# Fitting a nanobody to ribonuclease M5

A surface that mixes charged side chains with aromatic and aliphatic ones poses a chemical problem: a binder has to cover the greasy parts without stranding polar groups away from water. This site on ribonuclease M5 from Bacillaceae, formed from helices, a short stretch of strand and neighboring loops, presented that mixture to a nanobody.

Target sequence: MKIKEVIVVEGRDDTAKIRLAVNAETIETNGSAVNKETLMKIRHAQEKRGVIIFTDPDYPGERIRHIVDQAVPGCKHAFLTQDQARAKNPTNKSLGIEHATVEAIQQALADVYELTEAKESEIMKEDLIRHGLIGGRESSLRRSKLGELLQIGHTNGKQLLKRLSLFQITKEEFEAAMLKLEQEEENAEKIYCNTITDEGNIKET

Starting nanobody: QVQLQESGGGLVQAGGSLRLSCAVSGIILSIKNMYWYRQAPGKQRELVAIISSGGDTHYADSAKGRFTISRDNTKNTVYLQMDNLKPEDTAVYYCNALTFLGSYWGQGTQVTVSS

Residues are numbered sequentially along each chain, not by an antibody scheme. All structures and outcomes here were computed rather than measured, and real binding may differ.

The starting nanobody was the first lead. Its CDR3 lay along target His77 and Phe79, while CDR1, CDR2 and the framework covered the target helix running from Tyr59 to Gln70.

## 1. Binder position 100

Grafting lysine in place of Phe100 onto the current lead loosened its predicted grip. The CDR3 phenylalanine had packed against target Phe79, Asp111 and Leu115, with a backbone hydrogen bond to His77. The variant could not be placed reliably and was dropped. A slender lysine may have covered this largely hydrophobic patch poorly, despite the acid nearby.

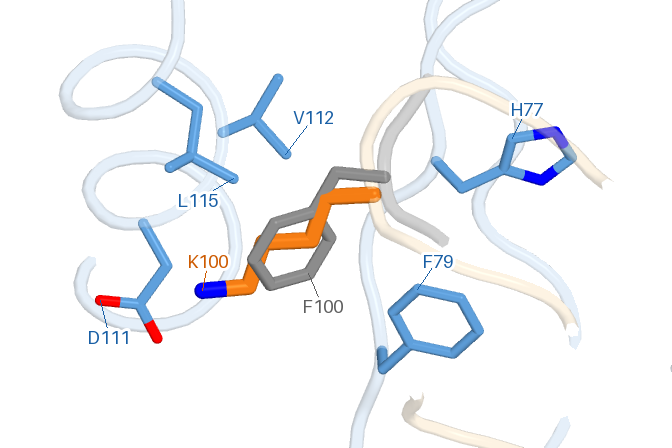
Lysine (new, orange) in place of binder Phe100 (old, gray), with target His77, Phe79, Asp111 and Leu115 in blue. Only one of the repeated predictions is pictured each time, with dashes for its possible hydrogen bonds; the discussion ignores those that don't recur across predictions.

## 2. Binder positions 59 and 101

In a word, the prediction for valine in place of Tyr59 with tryptophan in place of Leu101 was worse, and by a wide margin. The binder's Tyr59, in CDR2, had only grazed the target's own Tyr59, and Leu101 in CDR3 had brushed target Cys75, Lys76, His77 and Thr116. No dependable pose emerged, and such light contacts did not explain the loss. The lead stood.

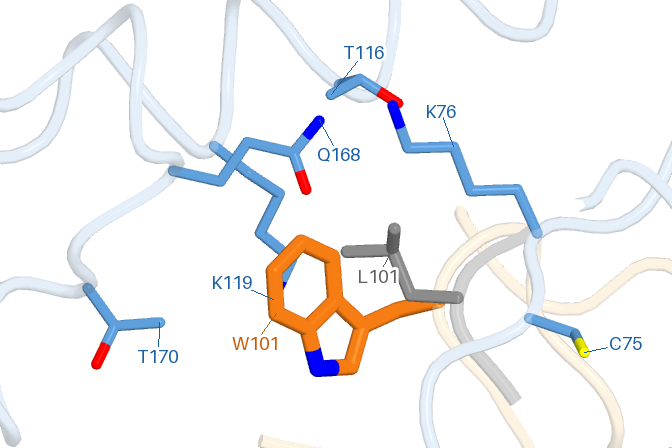
Tryptophan in place of binder Leu101, overlaid on the earlier pose near target Cys75, Lys76 and Thr116.

## 3. Binder position 35

With valine in place of Tyr35, the computed binding outlook was negative. This CDR1 tyrosine had hydrogen-bonded to target Glu62 and rested against His66. Valine kept the His66 contact but had no group to offer the carboxylate, which probably accounted for the decline. Tyrosine stayed.

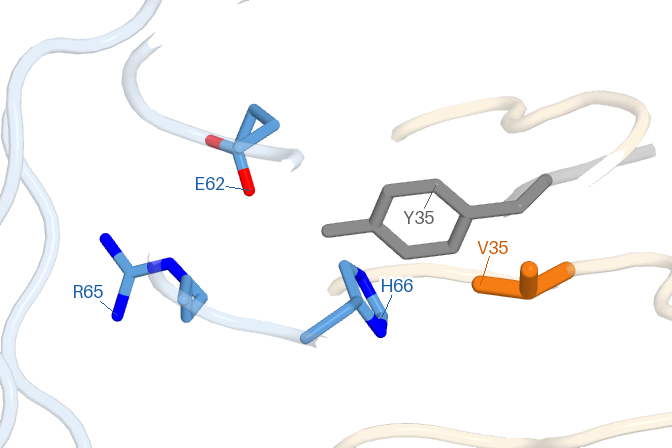
Valine in place of binder Tyr35, beside target Glu62, Arg65 and His66.

## 4. Binder positions 58 and 100

The variant with aspartate in place of His58 and arginine in place of Phe100 was predicted to bind far more tightly than the current lead. In CDR2, histidine had hydrogen-bonded to target Gln82 and the Pro57 backbone, and touched Asp58 and Tyr59. Aspartate instead packed on target Tyr59 and bonded to its backbone. Arginine preserved the phenylalanine's contacts, reached target Val112 and formed a salt bridge with Asp111. Binder Asn33 also met target Phe79.

Arginine's flat guanidinium can both lie against nonpolar groups and pair with an acid, which may have set it apart from lysine. Neither substitution was tested alone, and both entered the new lead.

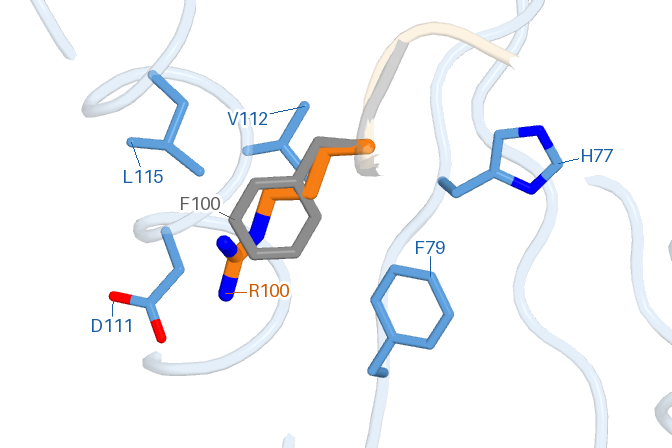
Arginine in place of binder Phe100, among target His77, Phe79, Asp111, Val112 and Leu115.

## 5. Binder positions 32, 33 and 35

Carrying glutamate in place of Lys32, serine in place of Asn33 and tryptophan in place of Tyr35, the binder was expected to attach much less firmly. In this stretch of CDR1, Lys32 and Asn33 had touched target Phe79, and Asn33 and Tyr35 had both hydrogen-bonded to Glu62. The variant had no trustworthy pose and was discarded. Altering both partners of Glu62 while adding an acid nearby was a plausible cause, though the effects could not be separated.

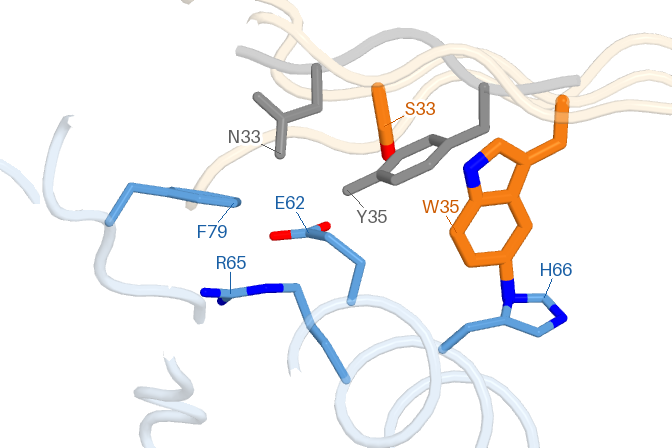
Tryptophan in place of binder Tyr35 and serine in place of Asn33, near target Glu62, His66 and Phe79.

## 6. Binder position 35

Phenylalanine in place of Tyr35 probably left the binder holding the target far less tightly, according to the prediction. Only a hydroxyl was removed, yet the residue lost both its hydrogen bond to target Glu62 and its steady packing on Glu62 and His66. Binder Asn33 also left target Phe79, and binder Asp56 lost its bond to the Gln82 backbone.

Together with the valine result, this suggested that the hydroxyl anchored the region and that a ring alone was insufficient. The lead kept its tyrosine.

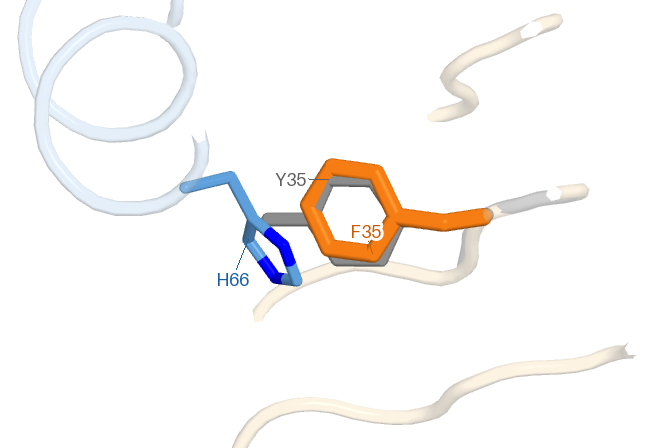
Phenylalanine in place of binder Tyr35 near target His66, with the old binder superimposed on the new pose.

## 7. Binder positions 58, 99 and 102

Grafting alanine in place of Asp58, glutamine in place of Thr99 and threonine in place of Gly102 onto the current lead sharply loosened its modelled grip. Alanine could not reproduce the aspartate's hydrogen bond to the target Tyr59 backbone. The two CDR3 residues had only skimmed target His77 and its surroundings, although replacing glycine can restrict a loop's shape. With no reliable pose, these remained possibilities, and the lead was unchanged.

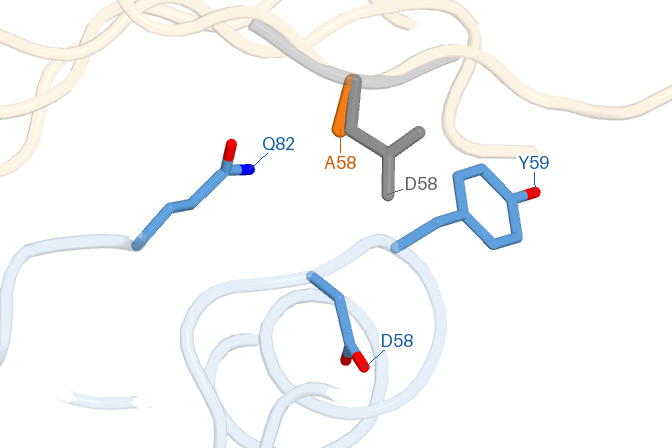
Alanine in place of binder Asp58, overlaid on the earlier pose beside target Asp58, Tyr59 and Gln82.

## 8. Binder positions 56, 57 and 98

For serine in place of Asp56, alanine in place of Thr57 and phenylalanine in place of Leu98, the one-word forecast was worse. In CDR2, serine still touched target Gln82 but lost the bond to its backbone, while position 57 remained peripheral. In CDR3, phenylalanine added target His66 and Asp69 to the leucine's contacts with Arg65, His77 and Phe79.

Binder Ile28 and Leu29 found new contacts around target Glu173 to Ala177, but binder Arg100 lost Phe79 and its Asp111 salt bridge. The rigid ring may have shifted the binder. None of the three was kept.

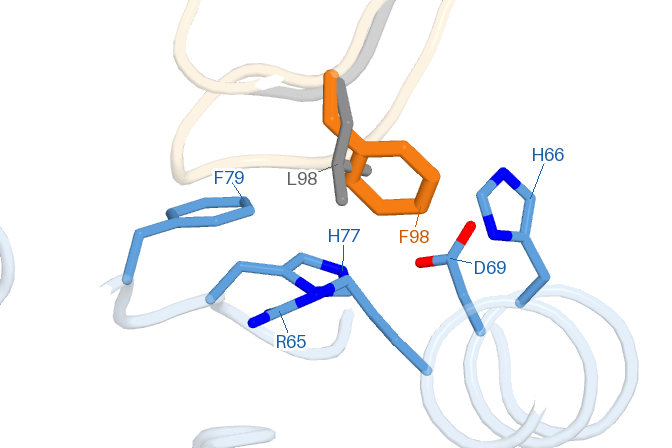
Phenylalanine in place of binder Leu98 among target Arg65, His66, Asp69, His77 and Phe79, with the old binder superimposed on the new pose.

## 9. Binder positions 56 and 102

Glycine in place of Asp56 with alanine in place of Gly102 gave a negative outlook for predicted binding. Position 56 lost its hydrogen bond and most of its contact with target Gln82, and position 102 no longer touched the target steadily. Binder Ser103 lost its bond to target Asp69, and binder Trp105 came away from Gln70. Either loosened edge could have been responsible, and the lead was retained.

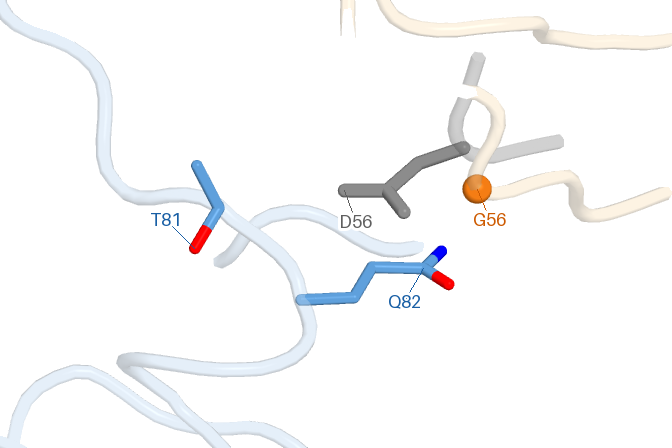
Glycine in place of binder Asp56, next to target Thr81 and Gln82.

## 10. Binder positions 98, 100 and 103

The variant with aspartate in place of Leu98, tyrosine in place of Arg100 and leucine in place of Ser103 was computed to bind far less tightly than the current lead. It had no credible pose and was set aside. These CDR3 substitutions put a charge where leucine had packed on target Arg65, His77 and Phe79, removed the cation paired with Asp111, and deleted the hydroxyl bonded to Asp69 and Gln70. Any of these mismatches could have contributed.

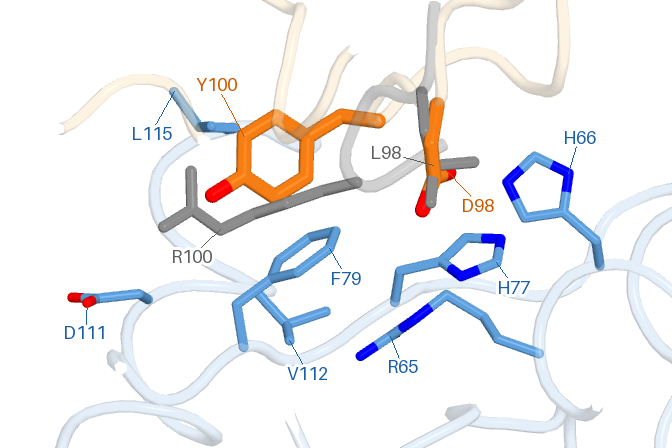
Tyrosine in place of binder Arg100 and aspartate in place of Leu98, overlaid on the earlier pose near target Arg65, His77, Phe79 and Asp111.

## 11. Binder position 52

Carrying tyrosine in place of Ser52, the binder was predicted to attach more firmly. The small CDR2 serine had made no steady contact. Tyrosine packed against target Pro57, Glu62 and Gln82 and hydrogen-bonded to the backbone of Pro57 and Asp58, apparently filling unused space with a ring tipped by a polar group.

The binder's Asp58 traded its packing on target Tyr59 for a bond to Gln82. Binder Asp56 lost its Gln82 backbone bond and sat near the like-charged target Asp83. Despite that cost, this variant became the lead.

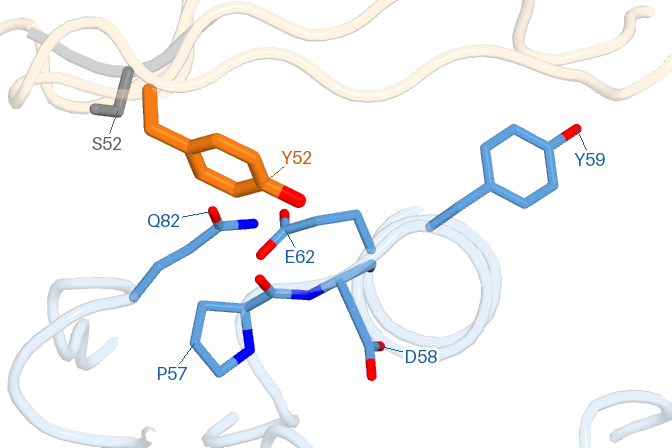
Tyrosine in place of binder Ser52, with target Pro57, Asp58, Glu62 and Gln82.

## 12. Binder position 50

Serine in place of Ile50 was expected to leave the binder holding on far less tightly. The CDR2 isoleucine had packed against target Tyr59 and Glu62, and serine held neither. Binder Leu47 lost target Arg63, and binder Asp58 swapped its Gln82 bond for packing on target Tyr59. The small polar residue probably left a hollow where hydrophobic bulk was needed, so isoleucine remained.

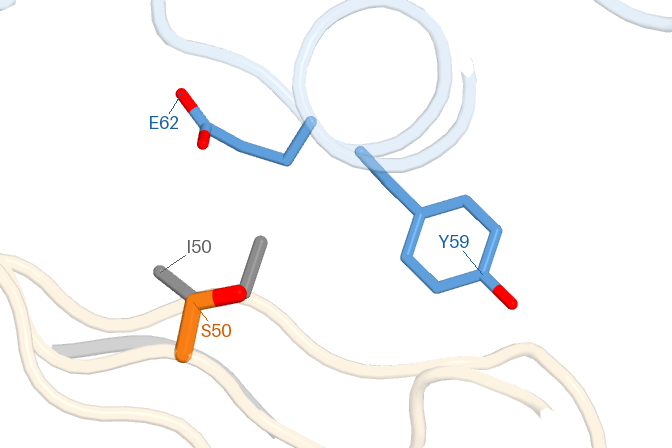
Serine in place of binder Ile50, facing target Tyr59 and Glu62.

## 13. Binder positions 32, 98 and 100

Grafting valine in place of Lys32, serine in place of Leu98 and histidine in place of Arg100 onto the current lead weakened its predicted hold. Valine lost steady contact with target Phe79, and serine kept Phe79 but gave up Arg65 and His77. Histidine retained the packing and the backbone bond to His77, but formed no salt bridge with Asp111. Thinner packing and the missing ion pair were both plausible causes, and the set was dropped.

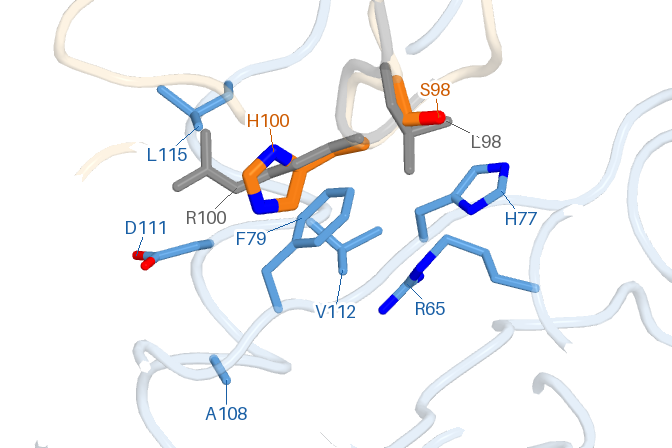
Histidine in place of binder Arg100 and serine in place of Leu98, near target Arg65, His77, Phe79 and Asp111.

## 14. Binder positions 29, 32 and 98

Summed up in a word, the prediction for alanine in place of Leu29, valine in place of Lys32 and methionine in place of Leu98 was better. Position 29 in CDR1 had no steady contact before or after, and valine this time maintained the lysine's packing on target Phe79. Methionine kept target Arg65, His77 and Phe79 and added His66 and Asp69.

Phenylalanine had reached the same residues in round 8, but flexible methionine may have fitted without displacing Arg100. No substitution could be credited alone, and all three passed into the new lead.

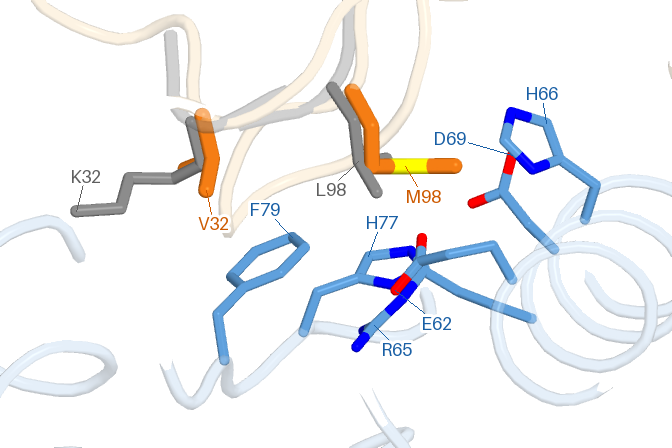
Methionine in place of binder Leu98 and valine in place of Lys32, with target Arg65, His66, Asp69, His77 and Phe79.

## 15. Binder positions 52 and 100

For arginine in place of Tyr52 with tyrosine in place of Arg100, the modelled binding outlook was strongly negative. Arginine at 52 gained a salt bridge with target Glu62 and kept Pro57 and Gln82, but lost the bond to the target Asp58 backbone. Tyrosine at 100 held target His77 and Leu115 and touched Thr116, giving up Phe79 and Asp111.

Binder Val32 also left target Phe79. The new salt bridge, added contact between binder Trp105 and target His66, and relief of the repulsion near Asp83 apparently did not compensate. The lead stood.

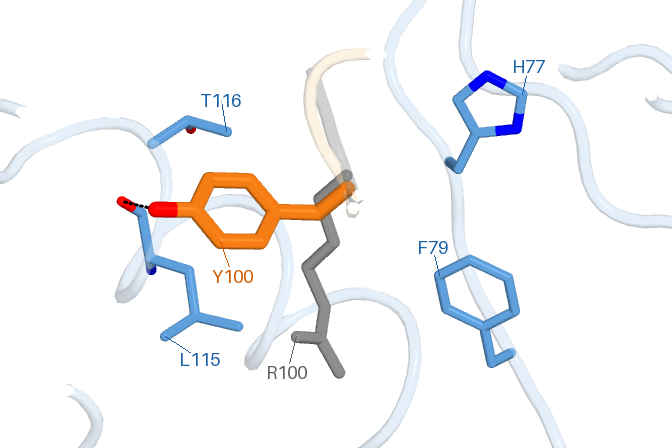
Tyrosine in place of binder Arg100 near target His77, Phe79, Leu115 and Thr116, with the old binder superimposed on the new pose.

## The resulting design

The best design came from round 14 and carried Ala29, Val32, Tyr52, Asp58, Met98 and Arg100. Its interface was modelled with confidence, and its predicted binding was far better than the starting nanobody's.

Final sequence: QVQLQESGGGLVQAGGSLRLSCAVSGIIASIVNMYWYRQAPGKQRELVAIIYSGGDTDYADSAKGRFTISRDNTKNTVYLQMDNLKPEDTAVYYCNAMTRLGSYWGQGTQVTVSS

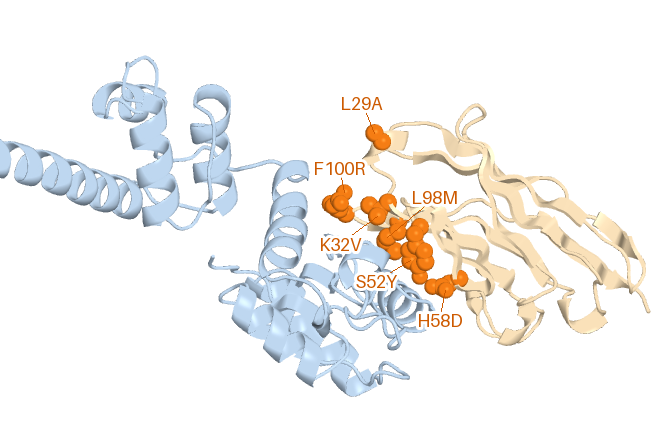
The whole final complex, with the target pale blue, the binder pale orange and side chains that differ from the start as orange spheres.

## What the predictions favored

Single substitutions gave the clearest guidance. The predictions favored tyrosine at binder position 35 to bond with target Glu62, hydrophobic bulk at 50 against target Tyr59, and tyrosine at 52 to reach the target backbone at Pro57 and Asp58.

Combined substitutions pointed less certainly to arginine at binder position 100, spanning target Phe79 and Asp111, a flexible nonpolar chain at 98, and aspartate at 58. Binder Tyr37, Leu47, Ser103 and Trp105 completed the interface along the target helix.

The changes to avoid were removing the hydroxyl at 35, putting a small polar residue at 50, and relying on lysine's charge at 100. Variants with serine or aspartate at 98, or without Asp56 or Gly102, also fared worse, though always alongside other changes. Overall, the predictions favored side chains that covered the target's nonpolar surface while also satisfying a neighboring polar group.